# Changing a minibinder against a GCN5 family acetyltransferase

How can a small protein grip both the edge of a strand, with its exposed backbone hydrogen-bonding groups, and the mixed polar and nonpolar face of a neighbouring helix? This site on a bacterial GCN5 family acetyltransferase poses that problem to a 73-residue minibinder.

Target sequence: MKIRRATYEDLPDLLRLYGFLQSDDPVPDFRDAAVHRHWEAILRDPRLLYFVAEAEGKVASTCTLTLIPNLNRAMRPYGLIENVVTDPDFRQQGLATGVLHAALAQAWREGCYKVMLLTGSKKAETLRFYEKAGFLRGIKTGFIAYPE

Starting binder: SEEDNRMVEVEVKATFEDPDGEEFPIALVFPARPGELTEELFKEGKELVMDIARPHIEKLGAKLVDIRFKVSR

This is the structural model for those sequences.
Amino acid sequence: MKIRRATYEDLPDLLRLYGFLQSDDPVPDFRDAAVHRHWEAILRDPRLLYFVAEAEGKVASTCTLTLIPNLNRAMRPYGLIENVVTDPDFRQQGLATGVLHAALAQAWREGCYKVMLLTGSKKAETLRFYEKAGFLRGIKTGFIAYPE
Amino acid sequence: SEEDNRMVEVEVKATFEDPDGEEFPIALVFPARPGELTEELFKEGKELVMDIARPHIEKLGAKLVDIRFKVSR
Repeated sequence: MKIRRATYEDLPDLLRLYGFLQSDDPVPDFRDAAVHRHWEAILRDPRLLYFVAEAEGKVASTCTLTLIPNLNRAMRPYGLIENVVTDPDFRQQGLATGVLHAALAQAWREGCYKVMLLTGSKKAETLRFYEKAGFLRGIKTGFIAYPE
Repeated sequence: SEEDNRMVEVEVKATFEDPDGEEFPIALVFPARPGELTEELFKEGKELVMDIARPHIEKLGAKLVDIRFKVSR
């Protein structure tokens, strides 16, 4: 396996992987020029970090890390991880753990004092997975608001 | 782009051998500034690739047989 930062060429694979997330939203078409412009803007933003794992010649797992500037905590940033997804055909090969570890290591190098993530899953297996990846459960209460 | 000229790519590649004698790599690639290319960065990169590999290689009973660093622009 190879763990690395995403590049421009990863867009089709990333969109394919997002299709495995449990969401009713359609996955954007990688052939759409507006989607490519959006991806270019993401790649230019130094606070939006995309990680991928390659296995068997395919991009098979990903997560994103957002670095959030902060005035508190001696102006140290904090991180938020989202969109953790692994291709079902590549599960149990350590790929998701790999991208999470790479994201955490990058956050610490950027001076983050913490990194957070939220999961909609209540499955003990999923919660145990994040604990083994280095996250503490139950430290904060998560709240979500949606638009009308 | 100018951002590419300011950053280098560091690859840490660990090669493992399973009990059947089959070799397989685990590689970590991350960007760094030239001023960050210190012994400490390389040590941290090695530790990170080994942490990523540990549950995988323990499940397989694999052992480390090689580790290499590559820096490129």

All structures and shifts in binding here are predictions, not measurements.

Initially, the binder's second strand pairs with target M1 and I3 through the backbones of P25, A27 and V29. F30 and P31 meet target R109, while L48 and I52 in the first helix rest against the target's helix. Residues belong to the binder unless marked as the target's. Each design is built from and compared with the best so far, called the working design.

## E3K and I52Y

Problem. State whether E3K with I52Y is favourable or unfavourable for binding.

Solution. Strongly unfavourable, in the prediction. No reliable bound arrangement emerges. I52 lies against target G98 and H101, where tyrosine may be too bulky. Loop residue E3 has no lasting contact, though its effect is not isolated.

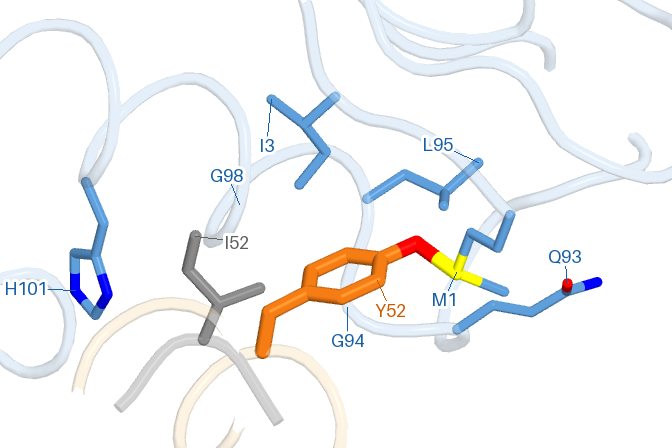
I52Y near target G98 and H101, with the old side chain gray, the new one orange and target residues blue. Each close-up shows one of several predicted models, with close polar atoms joined by dashes; the description keeps to bonds found in a majority of the models.

## E11H and L41D

Problem. Is the E11H, L41D variant a stronger or weaker binder than the working design?

Solution. Much weaker, as modelled. The binder finds no convincing placement. E11H removes the first strand's acidic partner for target K2, and L41D puts charge on the helix near target R109. Either could be responsible.

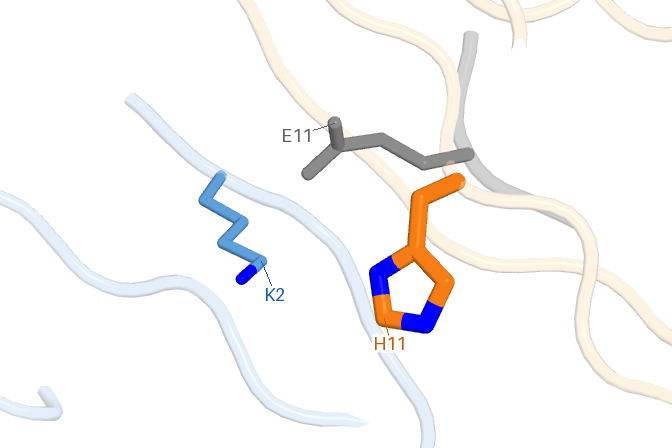
E11H beside target K2, overlaid on the earlier design's pose.

## L28V and I52T

Problem. Would I regret ordering L28V with I52T?

Solution. Probably; predicted binding gets worse. V28 keeps leucine's contact with target I3, but T52 only brushes the target where isoleucine fitted closely. A27 also loses target K2. The smaller side chains may underfill the interface.

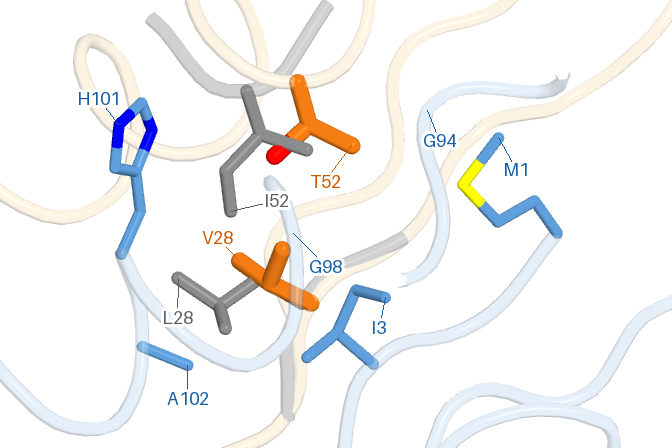
I52T and L28V near target I3, G98 and H101.

## A27G, L28M, E36Q and K59A

Problem. Would you expect these changes to help the binder engage the target?

Solution. No, they should greatly hinder engagement. No dependable complex is modelled. Flexible glycine may loosen the strand pairing with target M1 and I3, but the other changes could contribute.

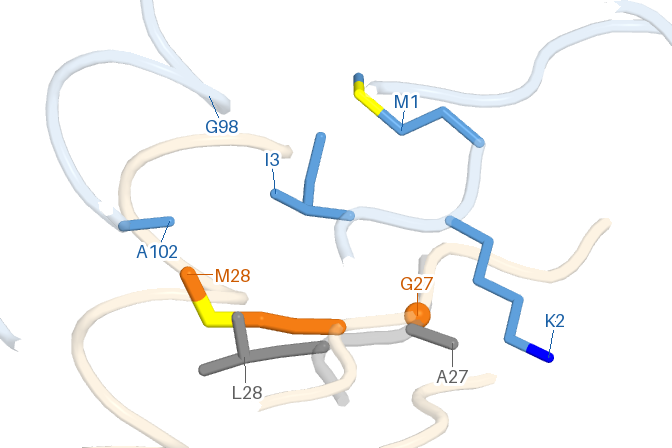
A27G and L28M beside target M1, K2 and I3.

## A27F and E36Y

Problem. For binding, is A27F with E36Y an upgrade or a downgrade?

Solution. A large predicted downgrade. The binder's placement becomes uncertain. Loop residue E36 has no persistent contact at this stage, so suspicion falls on the bulky ring replacing alanine beside target K2.

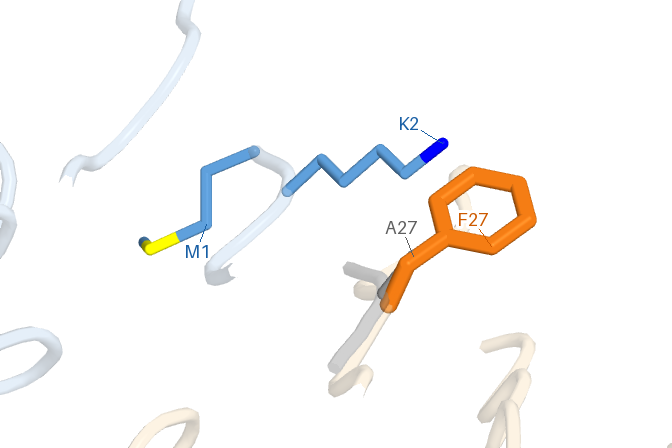
A27F beside target M1 and K2.

## A27I

Problem. Is A27I harmful or helpful to the complex?

Solution. Helpful, as computed, and it is carried forward. Like alanine, isoleucine makes backbone hydrogen bonds with target M1 and I3 and leans on target K2, although E11 and V29 lose their contacts with that lysine. The contacts do not explain the gain; plausibly, a beta-branched side chain steadies the strand.

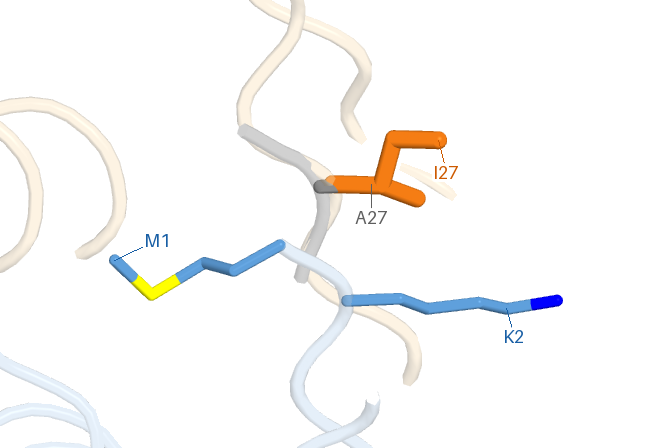
A27I beside target M1 and K2.

## I27L, F30Y, P31S and D51A

Problem. State whether this set is favourable or unfavourable for binding.

Solution. Very unfavourable, by prediction. L27 and Y30 preserve their predecessors' contacts, and position 51 still skims target H101. However, S31 only grazes target R5, where proline sat snugly, and L41 loses its hold on target R109. Loosening here may contribute.

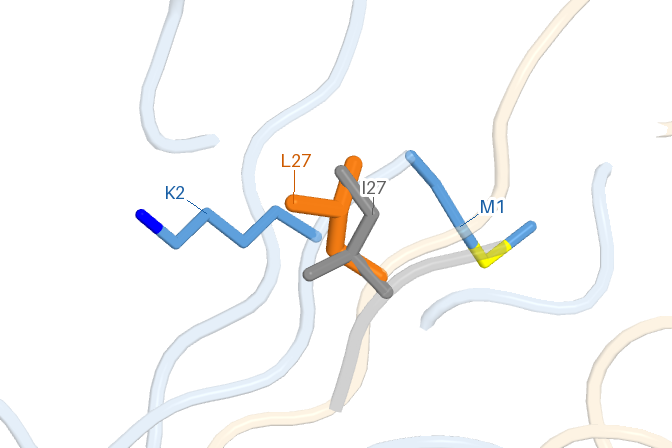
I27L beside target M1 and K2.

## L28M and L48I

Problem. Is this variant a stronger or weaker binder than the working design?

Solution. Weaker, as modelled. M28 reaches target A102 as well as I3, and I48 retains target H101 and A105. D51 and I52 gain contacts, while L41 loses target R109. Leucine's shape may matter more than extra contact.

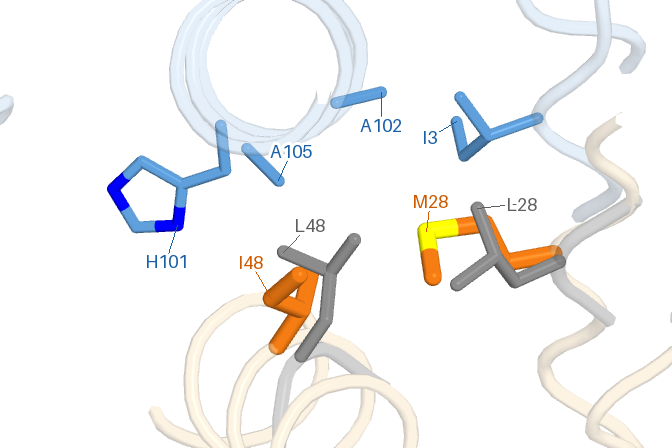
L48I and L28M near target I3, H101, A102 and A105.

## L41H

Problem. Is L41H something I'd regret ordering?

Solution. Probably; computed binding declines. Leucine on the helix rests against target R109, which histidine hardly reaches. An aliphatic side chain may better suit the arginine's hydrocarbon stem.

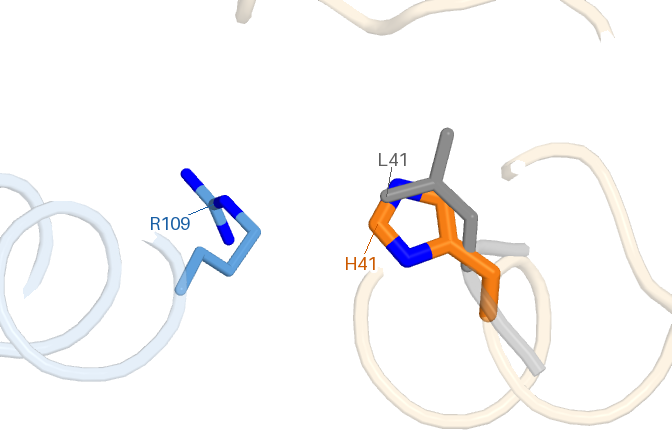
L41H beside target R109.

## F30E

Problem. Would you expect F30E to help engagement?

Solution. No, it should hinder it. Glutamate trades the ring's packing against target R109 for a salt bridge, while V29 loses target R4 and L41 loses target R109. The charge pair apparently cannot repay the lost packing.

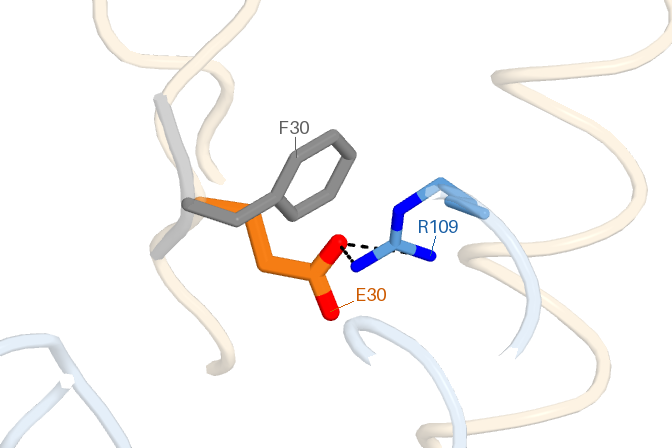
F30E beside target R109.

## D18T and D51L

Problem. Is D18T with D51L an upgrade or a downgrade for binding?

Solution. A predicted upgrade, and both changes are kept. On the helix, L51 settles against target H101, which aspartate only grazed. Covering that ring is the likelier cause, since first-strand position 18 has no lasting contact either way, but neither change is tested alone.

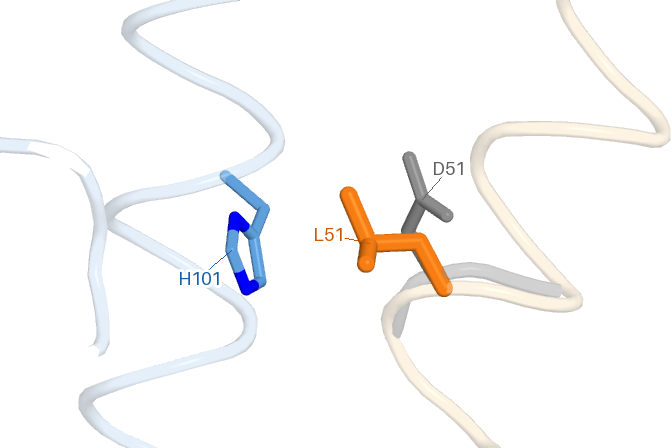
D51L beside target H101.

## F30A, L41M, L51A and K59A

Problem. Are these changes harmful or helpful to the complex?

Solution. Harmful, in the prediction. A30 loses target R109 and M41 scarcely reaches it. A51 retreats from target H101, and A59 gives up a faint contact with target Q92. Reduced packing probably adds up across these sites.

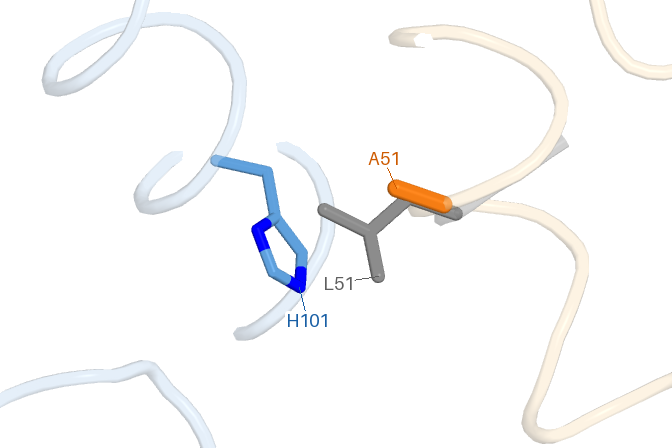
L51A beside target H101.

## P25E

Problem. State whether P25E is favourable or unfavourable for binding.

Solution. Neither; it is predicted to be about neutral, and P25 stays. Both residues hydrogen-bond to target M1 through the backbone, which may explain the tolerance.

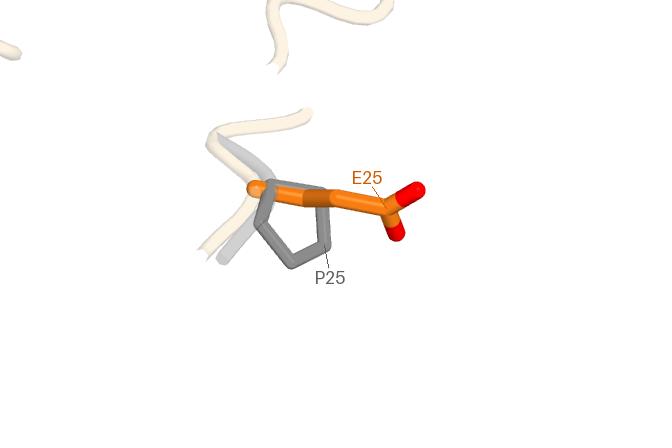
P25E in close-up.

## I27L and F30Y

Problem. Does this pair make a stronger or weaker binder than the working design?

Solution. Weaker, as computed. L27 keeps the strand contacts but lacks beta-branching. Y30 only skims target R109, and L41 loses its packing there. Either change could account for the decline.

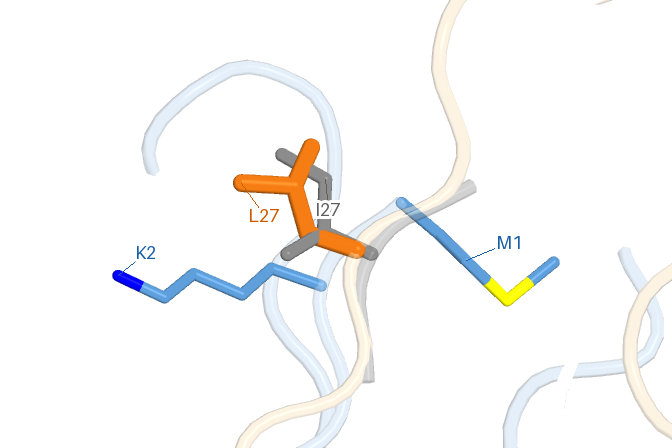
I27L beside target M1 and K2.

## E23T, I26V, R33K and H56Q

Problem. Would I regret ordering this combination?

Solution. No, it improves predicted binding, and all four changes join the working design. On the helix, Q56 keeps target M1 but loses histidine's packing and hydrogen bond with target Q93. V26 eases away from target M1, I52 loses target H101, and positions 23 and 33 remain without stable contacts. These contacts leave the gain unexplained.

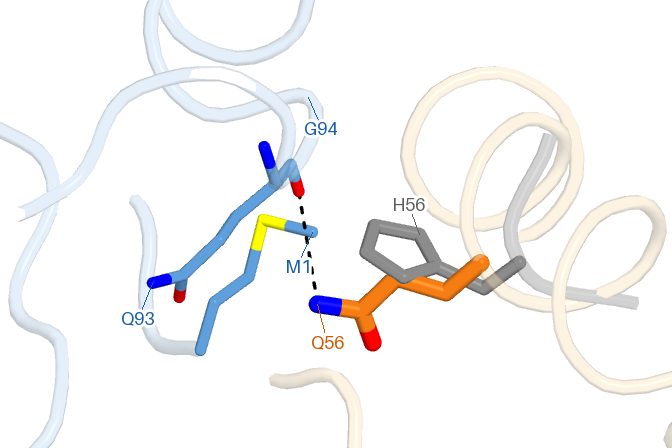
H56Q near target M1, Q93 and G94.

## I27H

Problem. Would you expect I27H to help the binder engage?

Solution. No, it should hinder engagement. Histidine preserves the backbone bonds and the contact with target K2, though I52 loses target M1. This again fits a strand that prefers beta-branching here.

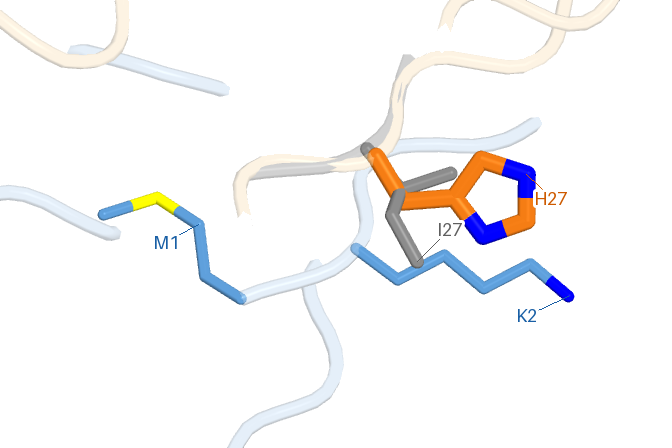
I27H beside target M1 and K2.

## L41G, I52R, Q56R and K59S

Problem. For binding, is this variant an upgrade or a downgrade?

Solution. A steep predicted downgrade. No trustworthy docking emerges. I52R puts a long, charged side chain where isoleucine nestles among target M1, I3 and G98, and Q56R adds another nearby. Glycine may also weaken the helix, so blame cannot be assigned.

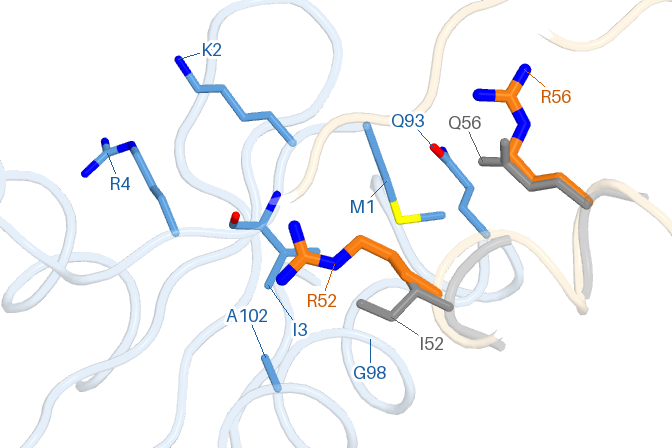
I52R and Q56R near target M1, I3 and G98, overlaid on the earlier design's pose.

## D4N and L41Y

Problem. Is D4N with L41Y harmful or helpful to the complex?

Solution. Harmful, as modelled. Y41 presses against target R109, which L41 now only brushes. However, F30 shifts from that arginine to target I3 and R4, and P31 loses its hydrogen bond to target R109. Tyrosine may displace better partners; loop position 4 has no lasting contact.

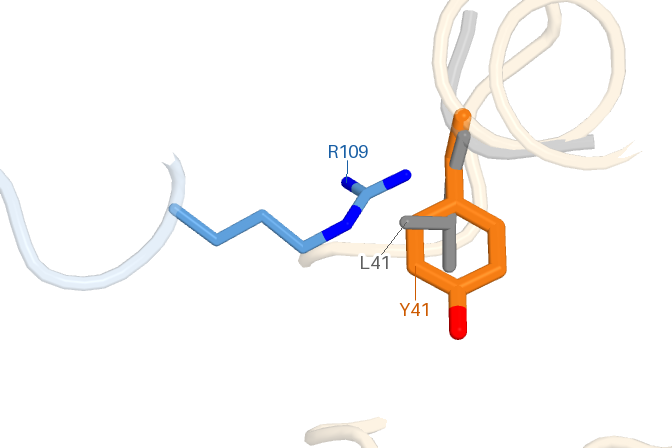
L41Y beside target R109.

## L28F, P31L, A32Y and Q56M

Problem. State whether these changes are favourable or unfavourable for binding.

Solution. Highly unfavourable, by prediction. The complex has no reliable geometry. Three strand residues grow beside target I3, R5 and R109, suggesting crowding, though Q56M near target M1 may contribute.

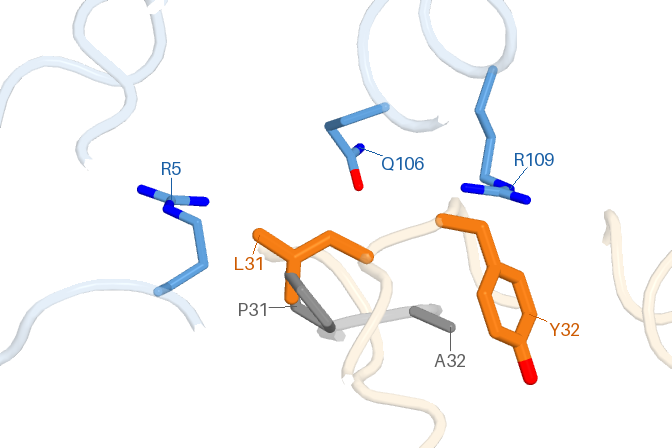
P31L and A32Y near target R5, Q106 and R109.

## What this target wants

The best design carries D18T, E23T, I26V, A27I, R33K, D51L and H56Q. It is predicted to bind far better than the starting binder, with a confidently modelled interface.

Final binder: SEEDNRMVEVEVKATFETPDGETFPVILVFPAKPGELTEELFKEGKELVMLIARPQIEKLGAKLVDIRFKVSR

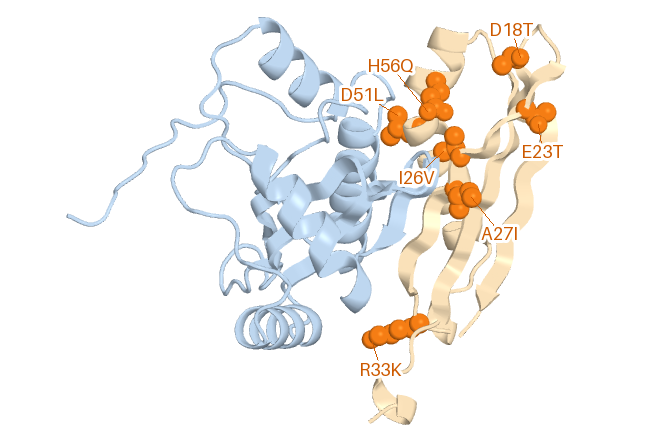
The final complex, with the target pale blue, the binder pale orange and changed side chains as orange spheres.

The predictions favour a strand paired with target M1 and I3 through positions 25, 27 and 29. Position 25 tolerates glutamate, while 27 does best with beta-branched isoleucine. Around target R109 they favour keeping F30, P31 and L41; E36 also forms a salt bridge there in the final model.

Aliphatic side chains appear to suit the remaining surface: L28 against target I3, L48 and L51 against target H101, and I52 against target M1, I3 and G98. These preferences rest on combined changes and are less certain.

The predictions argue against histidine at 27 or 41 and against exchanging the F30 ring for a negative charge. More tentatively, they discourage glycine, leucine or phenylalanine at 27, and aromatic, polar or charged side chains at 52.